# Mutating a minibinder against an OLD family endonuclease

The target is a predicted bacterial ATP-dependent endonuclease of the OLD family.

Target sequence: MYISKVSLINYKNFANAKFLFNKGINTIIGENGAGKTNVFQAIRLLLEDTSLHYSYKLTENDFNRVLEDDSWKGHWIIISLEFNELTNEEAIQSLFIHGAGIAEDDYVDKASYNLFFRPKADIRQRLSELVEGDTVGLNNILDEITINDNYETFFYRKKYCRF

Starting binder sequence: DDDEEFAKLFENMGAYQLYKMAMKFLAMLMSPQFQEQIKNASKSHKREIQRVKRKLKKVRKRRKRTGKFDHKEVKRLVMKALLLLLA

This is the structural model for those sequences.
Amino acid sequence: MYISKVSLINYKNFANAKFLFNKGINTIIGENGAGKTNVFQAIRLLLEDTSLHYSYKLTENDFNRVLEDDSWKGHWIIISLEFNELTNEEAIQSLFIHGAGIAEDDYVDKASYNLFFRPKADIRQRLSELVEGDTVGLNNILDEITINDNYETFFYRKKYCRF
Amino acid sequence: DDDEEFAKLFENMGAYQLYKMAMKFLAMLMSPQFQEQIKNASKSHKREIQRVKRKLKKVRKRRKRTGKFDHKEVKRLVMKALLLLLA
Repeated sequence: MYISKVSLINYKNFANAKFLFNKGINTIIGENGAGKTNVFQAIRLLLEDTSLHYSYKLTENDFNRVLEDDSWKGHWIIISLEFNELTNEEAIQSLFIHGAGIAEDDYVDKASYNLFFRPKADIRQRLSELVEGDTVGLNNILDEITINDNYETFFYRKKYCRF
Repeated sequence: DDDEEFAKLFENMGAYQLYKMAMKFLAMLMSPQFQEQIKNASKSHKREIQRVKRKLKKVRKRRKRTGKFDHKEVKRLVMKALLLLLA
């Protein structure tokens, strides 16, 4: 098992970027340029145990600064890792199969582990209840949003079967 | 089922936030950077990208003309666009 792809949406200096990796030596470990550092930090966000005191956490400064709307509030960050050359045992241990047994006809050799940094469910619920065109109500909700109180990290795992 | 779990990711999105995400994803699908990423993709993959781009452009045009869009349709297009961007 190895990381074959890192996809970054709306993260740091990346609006939409992909980094492809080969099996073996991880060529992005070397510290040069802000781009490599940001890719390494994105990998850490998905793979590190967040119970450790020094775990990196997303902030408002981690959003890409594409300036059409001037605000990070209500927008998402998306980080995706693709794993390749999975065995069935690795897929089960990594929970890519979600605790279901593998049928003999099923074969999993790729999977993704995805991070979505987004408004919490209560904020999303309030936004979904707005009448279309209620810009005052929208702005009132957006003005309340802080990272610490109103944002969450959501993890999503997807399997790919190769037949 | 992975498709149901993926769909749950976009539950409780407000109409304005959903439209803003749809337009951001359209801009990414149209970007020169994305076009370079997909230059060697299969014909069927490229056709699906073009189909999603066309539908999102229609949503943009209808929104500008009428102020309205079909929330369910746009949610489905956003989900497809994200999968194409990540693929």

All structures and mutation effects here come from computational prediction, not measurement.

## Leu9→Val

Leu9, in the binder's first helix, rests against target Trp76, Phe116 and Phe154, with a backbone hydrogen bond to Arg118. Which way does binding move with valine here?

Predicted binding improves, and this variant becomes the parent for the next step. Val9 keeps those contacts and adds target Tyr156, suggesting that a compact hydrophobic side chain fits this aromatic patch better.

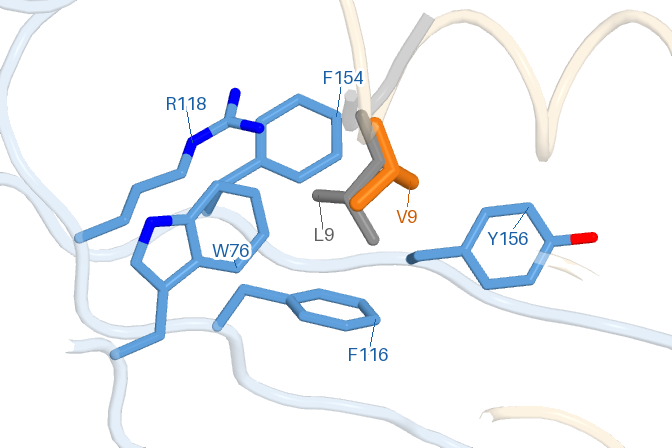
Leu9→Val, with the old side chain gray, the new one orange, and target Trp76, Phe116, Arg118, Phe154 and Tyr156 blue. Each close-up shows one of several predicted models, with close polar atoms joined by dashes; the discussion ignores those that don't recur across predictions.

## Gln33→Phe

Binder Gln33, in helix 3, only grazes target Asn16. Is phenylalanine here bad news?

Yes, predicted binding weakens, so the parent stays. Phe33 finds no lasting partner, probably leaving a hydrophobic ring exposed where a polar group was comfortable.

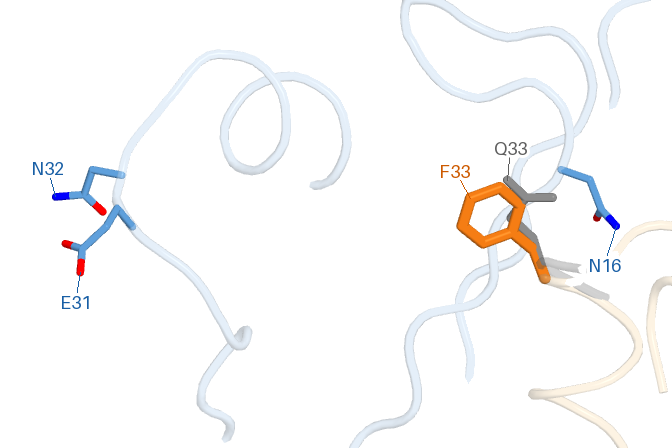
Gln33→Phe, with target Asn16, Glu31 and Asn32.

## Lys24→His + Glu36→Lys + Gly67→Lys + Leu86→Asp

Binder Lys24 lies against target Asn10, Glu36 has no regular partner, and Gly67 brushes target Glu132. Leu86, in helix 5, meets target Ser80 and makes a backbone hydrogen bond to Lys5. True or false: these mutations weaken binding?

True, the prediction is far worse, and the parent stands. No reliable bound arrangement emerges. Burying a charge at position 86 could be costly, but no mutation can be blamed individually.

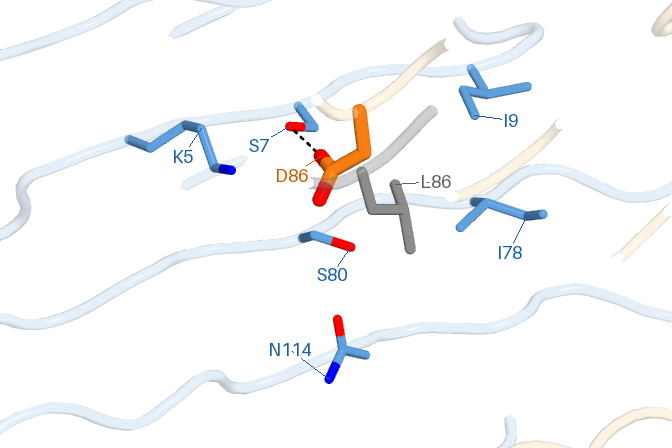
Leu86→Asp, with target Lys5, Ser7, Ile9, Ile78, Ser80 and Asn114.

## Asn12→Pro

Asn12, in the loop after the binder's first helix, leans on target Arg124. Could proline cost some grip?

No, the modelled grip tightens, and this is the new parent. Pro12 contacts target Arg124 and Gln125 and adds a backbone hydrogen bond to Arg124. Binder Gln17 reaches target Gly74, while binder Arg63 loses its salt bridge to target Glu132. Proline restricts the backbone and may hold the loop in a useful shape.

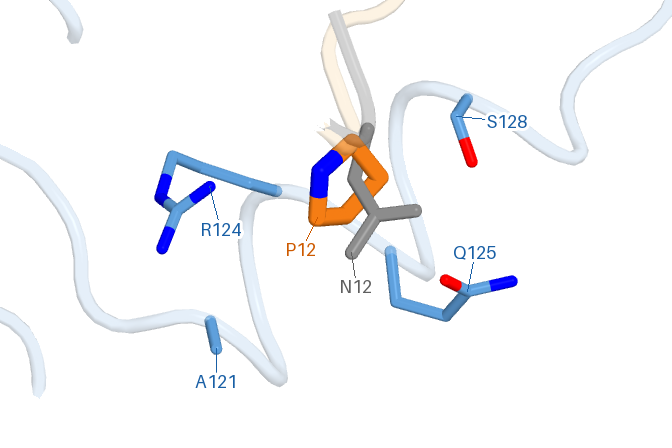
Asn12→Pro, with target Ala121, Arg124, Gln125 and Ser128.

## Ala27→Lys + Lys46→Phe + Arg63→His + Leu83→Gln

Binder Ala27, Lys46 and Arg63 now have no persistent target contact, and Leu83 skims target Lys158. We need a binder at least as good as the parent. Does this variant clear that bar?

Yes, it surpasses it in the prediction, and all four mutations carry forward. Only His63 engages directly, hydrogen bonding to target Glu132. Binder Pro12 moves from target Arg124 and Gln125 to Ala121, binder Met13 and Gly14 gain target Arg124 and Ser128 respectively, and binder Tyr16 leaves target Leu138. The new bond or resettled loop may help, but the credit belongs to the set.

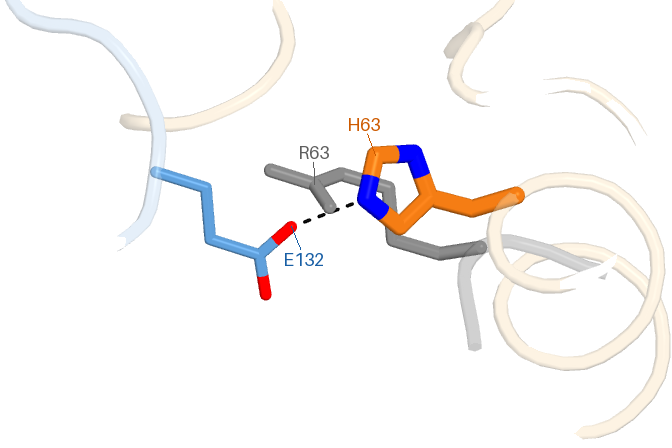
Arg63→His, with target Glu132 and the old binder laid onto the new pose.

## Phe6→Thr

Phe6, in the binder's first helix, sits against target Tyr156. In which direction does threonine take binding?

Predicted binding deteriorates, so Phe6 stays. Thr6 hydrogen bonds to the same tyrosine, while binder Leu82 loses target Ile78. A polar bond apparently fails to replace the packing between two rings.

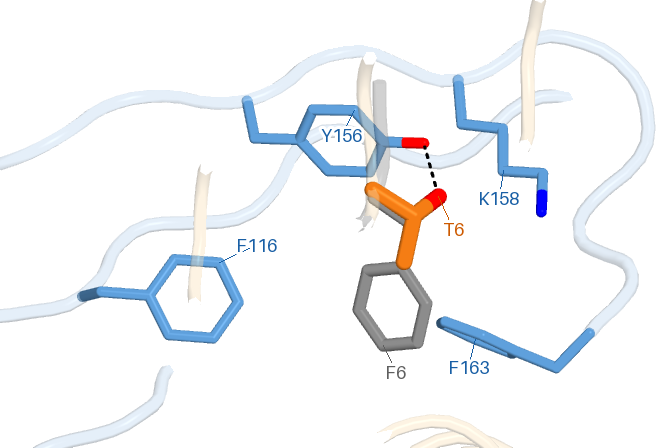
Phe6→Thr, with target Phe116, Tyr156, Lys158 and Phe163.

## Ala87→Ser

The binder's last residue, Ala87, makes backbone hydrogen bonds to target Lys5 and Lys18. Would serine be bad news?

Neither good nor bad, by the prediction, and the parent is retained. Ser87 keeps both bonds, plausibly because they need no particular side chain, although binder Leu86 loses its bond to target Lys5.

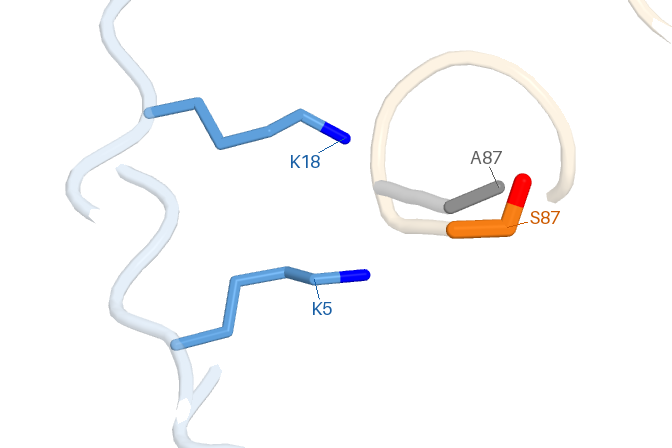
Ala87→Ser, with target Lys5 and Lys18.

## Gln17→Thr

Binder Gln17, in helix 2, hydrogen bonds to target Ser128. True or false: threonine makes a weaker binder?

True, it is predicted to be much weaker and is dropped. Thr17 merely brushes target Leu127, apparently too short to make the bond. Binder Val9 loses target Phe154 and binder Met13 loses target Arg124, while binder Pro12 and Tyr16 return to earlier partners.

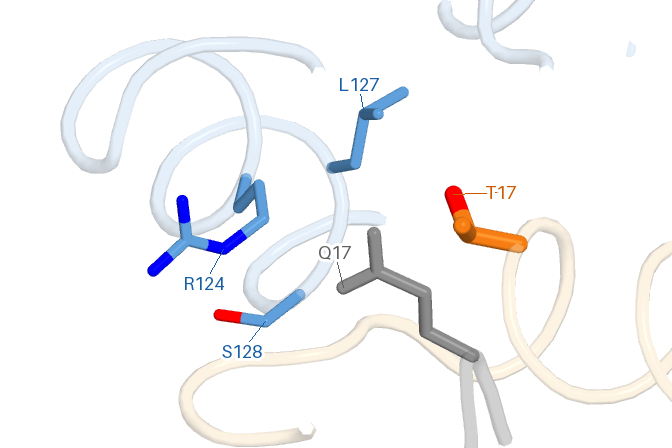
Gln17→Thr, with target Arg124, Leu127 and Ser128.

## Glu5→Gln + Phe25→Leu + Phe34→Met + Ala87→Ser

Binder Glu5 and Phe25 contact target Tyr156 and Ile78 respectively. Phe34 grazes target Asn16 and Lys18, and Ala87 bonds to target Lys5 and Lys18. Could this combination loosen the grip?

Yes, the modelled grip loosens sharply, and the parent stays. The binder shifts: Gln5 keeps its partner, but Leu25 loses its own, and Met34 and Ser87 make only glancing contact. Binder Phe10 leaves target Trp76, and both bonds to target Ser128 vanish. Ser87 alone changes little, which implicates the other mutations or their combination with it.

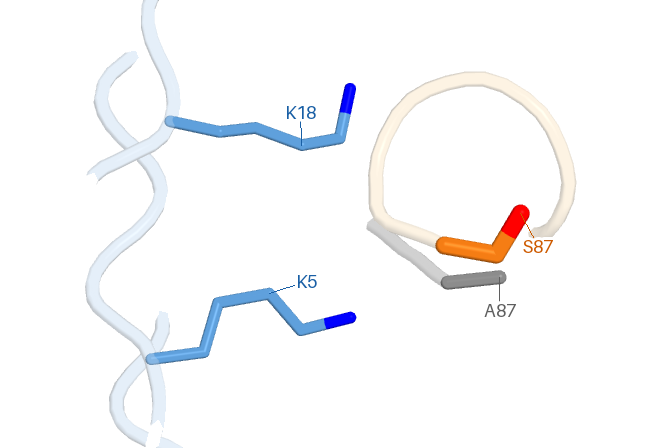
Ala87→Ser, with target Lys5 and Lys18.

## Phe6→Met + Val9→Leu + Pro12→Gly + Tyr16→Phe

Binder Phe6, Pro12 and Tyr16 touch target Tyr156, Ala121 and Glu132 respectively, while Val9 occupies the aromatic patch. Does this variant at least match the parent?

No, its predicted binding falls far short, and it is set aside. Met6 and Phe16 keep their partners, but Leu9 trades packing against target Trp76 for Arg118, Gly12 hardly engages, and binder Leu82 loses target Ile78. Removing the individually helpful valine and proline probably contributes.

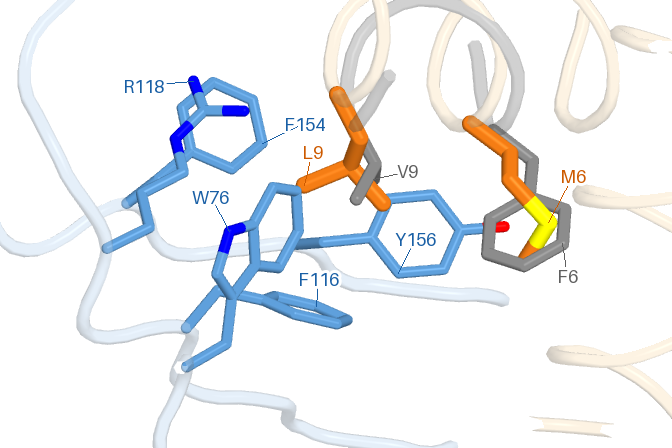
Val9→Leu + Phe6→Met, with target Trp76, Phe116, Arg118, Phe154 and Tyr156.

## Met13→Trp

Met13, in the binder's loop, nestles against target Trp76 and Arg124. Does binding rise, fall or hold with tryptophan?

Computed binding falls steeply, so Met13 remains. The variant cannot be placed reliably on the target. A bulky, rigid ring may not fit where flexible methionine does.

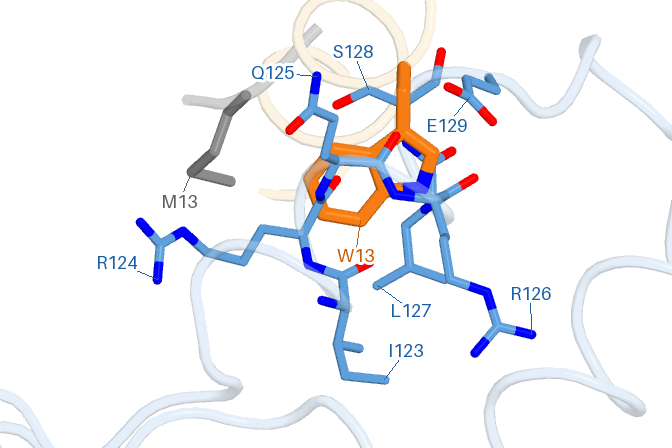
Met13→Trp laid onto the parent's pose, with target residues Ile123 through Glu129.

## Leu85→Ser

Binder Leu85, in helix 5, presses against target Ile9 and makes a backbone hydrogen bond to Lys18. Is serine bad news here?

Yes, very bad news for predicted binding, and the parent is kept. The bound arrangement becomes uncertain. Small, polar serine probably removes hydrophobic packing that seats this helix on the target's strands.

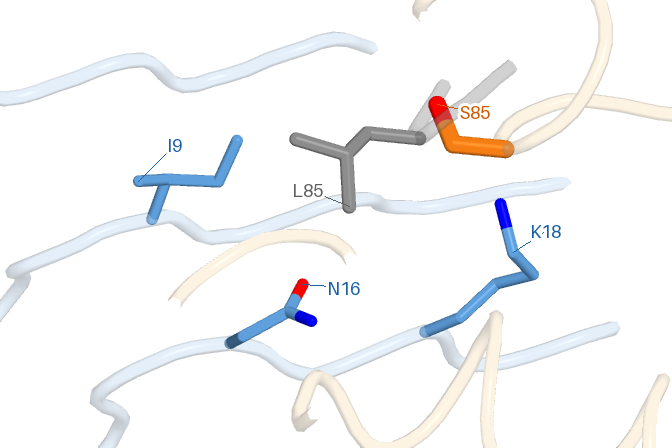
Leu85→Ser laid onto the parent's pose, with target Ile9, Asn16 and Lys18.

## Asp2→Glu + Phe6→Leu + Arg60→Lys + Leu86→Phe

Binder Asp2 and Arg60 lack stable target contacts, Phe6 meets target Tyr156, and Leu86 engages target Lys5 and Ser80. True or false: these mutations, each within its chemical class, weaken binding?

True, expected binding is far weaker, and none is kept. There is no trustworthy complex to inspect. Altered shape at positions 6 and 86 is a plausible cause, though neither mutation is tested alone.

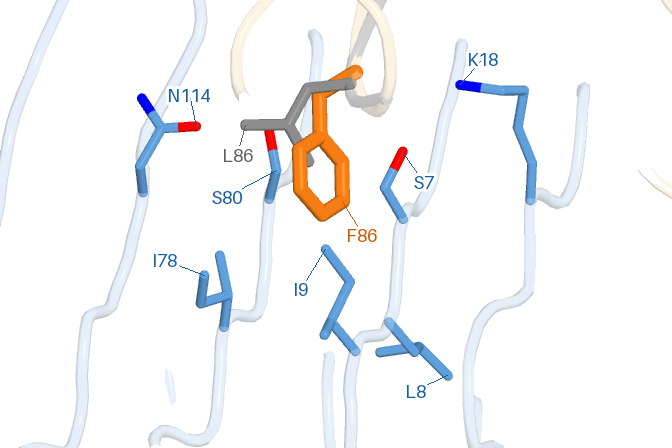
Leu86→Phe laid onto the parent's pose, with target residues including Ile9, Ile78 and Ser80.

## Lys27→Arg

Binder Lys27, in helix 2, has no consistent target partner. Could arginine cost any grip?

No, the predicted grip stays about as before, and the parent is unchanged. Arg27 forms a salt bridge with target Glu68, but the cost of drawing both charges away from water may offset it.

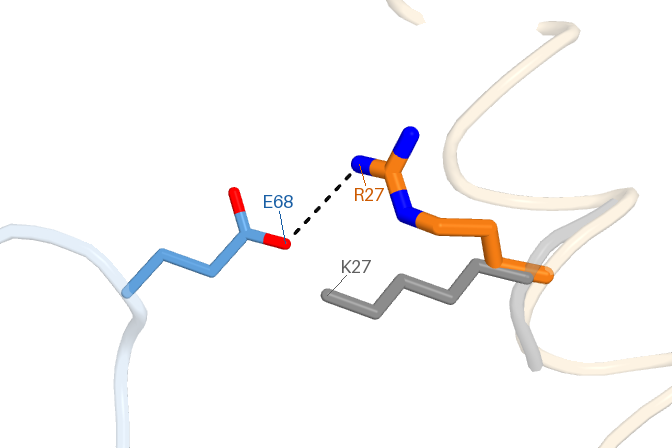
Lys27→Arg, with target Glu68.

## Ile38→Met

Binder Ile38, in helix 3, just reaches target Lys18. Is the methionine variant at least as good as the parent?

Yes, it roughly matches it in the prediction, without replacing it. Met38 lies more fully against that lysine, but extra contact with a flexible side chain seems worth little.

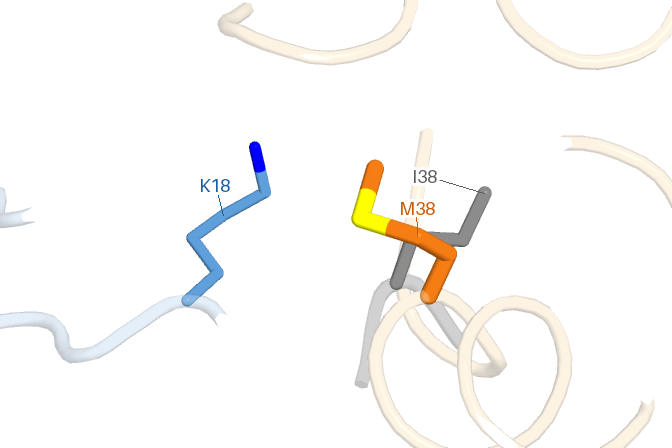
Ile38→Met, with target Lys18.

## Gln37→Met

Binder Gln37, also in helix 3, touches target Ala17 and hydrogen bonds to the backbone of Lys18. Where does methionine take binding?

Predicted binding deteriorates greatly, so Gln37 stays. Met37 rests on target Lys18 but lacks the amide for that bond, a likely anchor. Farther away, binder Gly14 and Gln17 lose their bonds to target Ser128, and binder Met13 loses target Arg124.

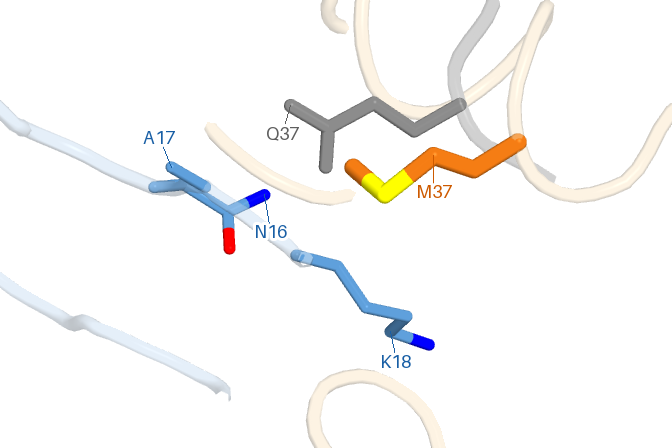
Gln37→Met, with target Asn16, Ala17 and Lys18.

## Pro12→Ala + Tyr16→His + Ile38→His + Ala87→Tyr

Binder Pro12 and Tyr16 contact target Ala121 and Glu132 respectively, Ile38 grazes target Lys18, and Ala87 bonds to target Lys5 and Lys18. Is this set bad news?

Yes, modelled binding is much worse, and the parent holds. His16 and His38 meet target Leu138 and Lys18 respectively, but Ala12 makes little contact, Tyr87 bonds only to target Lys5, and both bonds to target Ser128 disappear. A looser loop may contribute, though the effects cannot be separated.

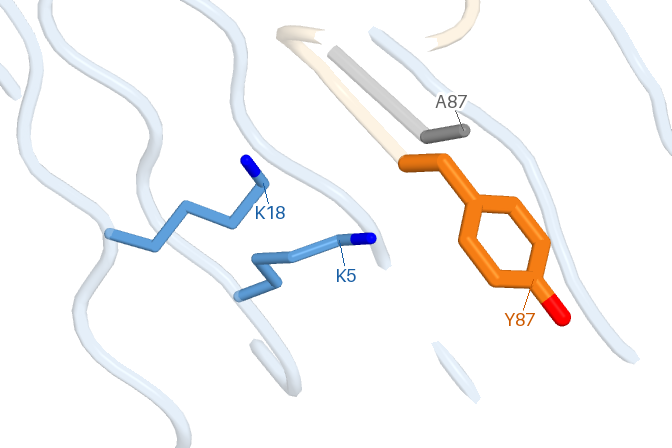
Ala87→Tyr, with target Lys5 and Lys18.

## Leu86→Pro

Binder Leu86 lies against target Ser80, with its backbone hydrogen bond to Lys5. True or false: proline here weakens binding?

True, predicted binding is far weaker, and leucine stays. No dependable bound structure is found. Proline, useful in the loop, lacks a backbone amide hydrogen and probably distorts the end of helix 5.

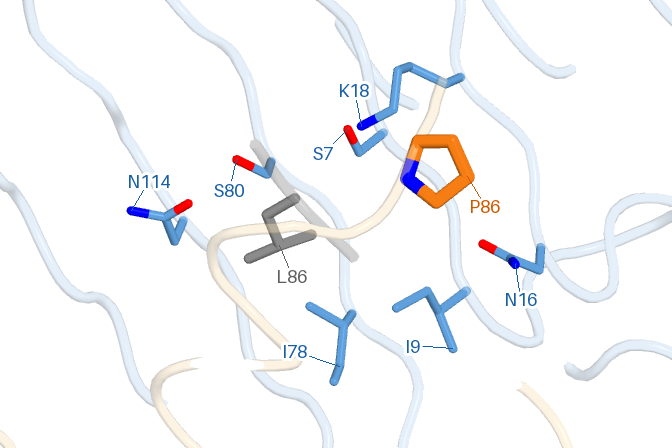
Leu86→Pro laid onto the parent's pose, with target residues including Ile9, Lys18 and Ser80.

## What this target wants

The best design carries Leu9→Val + Asn12→Pro + Ala27→Lys + Lys46→Phe + Arg63→His + Leu83→Gln. It is predicted to bind far better than the starting design, with a confidently modelled interface.

Final binder sequence: DDDEEFAKVFEPMGAYQLYKMAMKFLKMLMSPQFQEQIKNASKSHFREIQRVKRKLKKVRKRHKRTGKFDHKEVKRLVMKALQLLLA

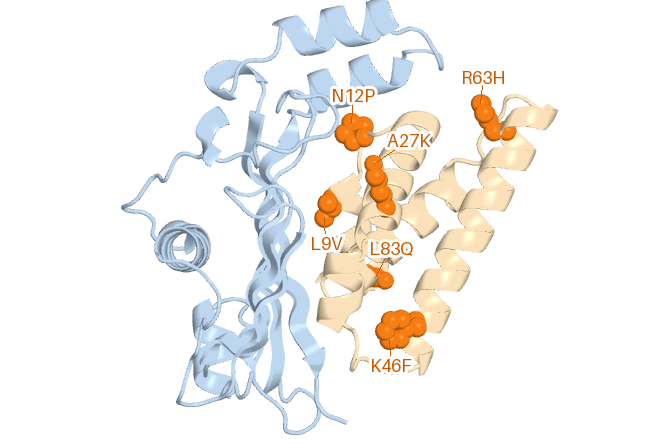
The final complex, with the target pale blue, the binder pale orange and side chains that differ from the start as orange spheres.

The predictions favor well-fitted hydrophobic side chains across the target's strands. Binder Phe6, compact Val9, Phe10, flexible Met13 and Met21 cover the aromatic patch of target Trp76, Phe116, Phe154 and Tyr156. Binder Phe25, Met28, Leu82, Leu85 and Leu86 extend the packing over target Ile9, Ile78 and Ser80.

They also favor proline at binder position 12 and polar groups with enough reach: binder Gln17 to target Ser128, and binder Gln37 to the backbone of target Lys18. An intact end to helix 5 supplies backbone bonds to target Lys5 and Lys18. Binder His63 bonds to target Glu132, though its separate value is unknown.

The predictions argue against shortening binder Gln17, removing the amide of Gln37, enlarging Met13, placing small polar residues at positions 6 or 85, and putting proline at 86. Extra contacts from positions 27 and 38 bring no clear predicted gain.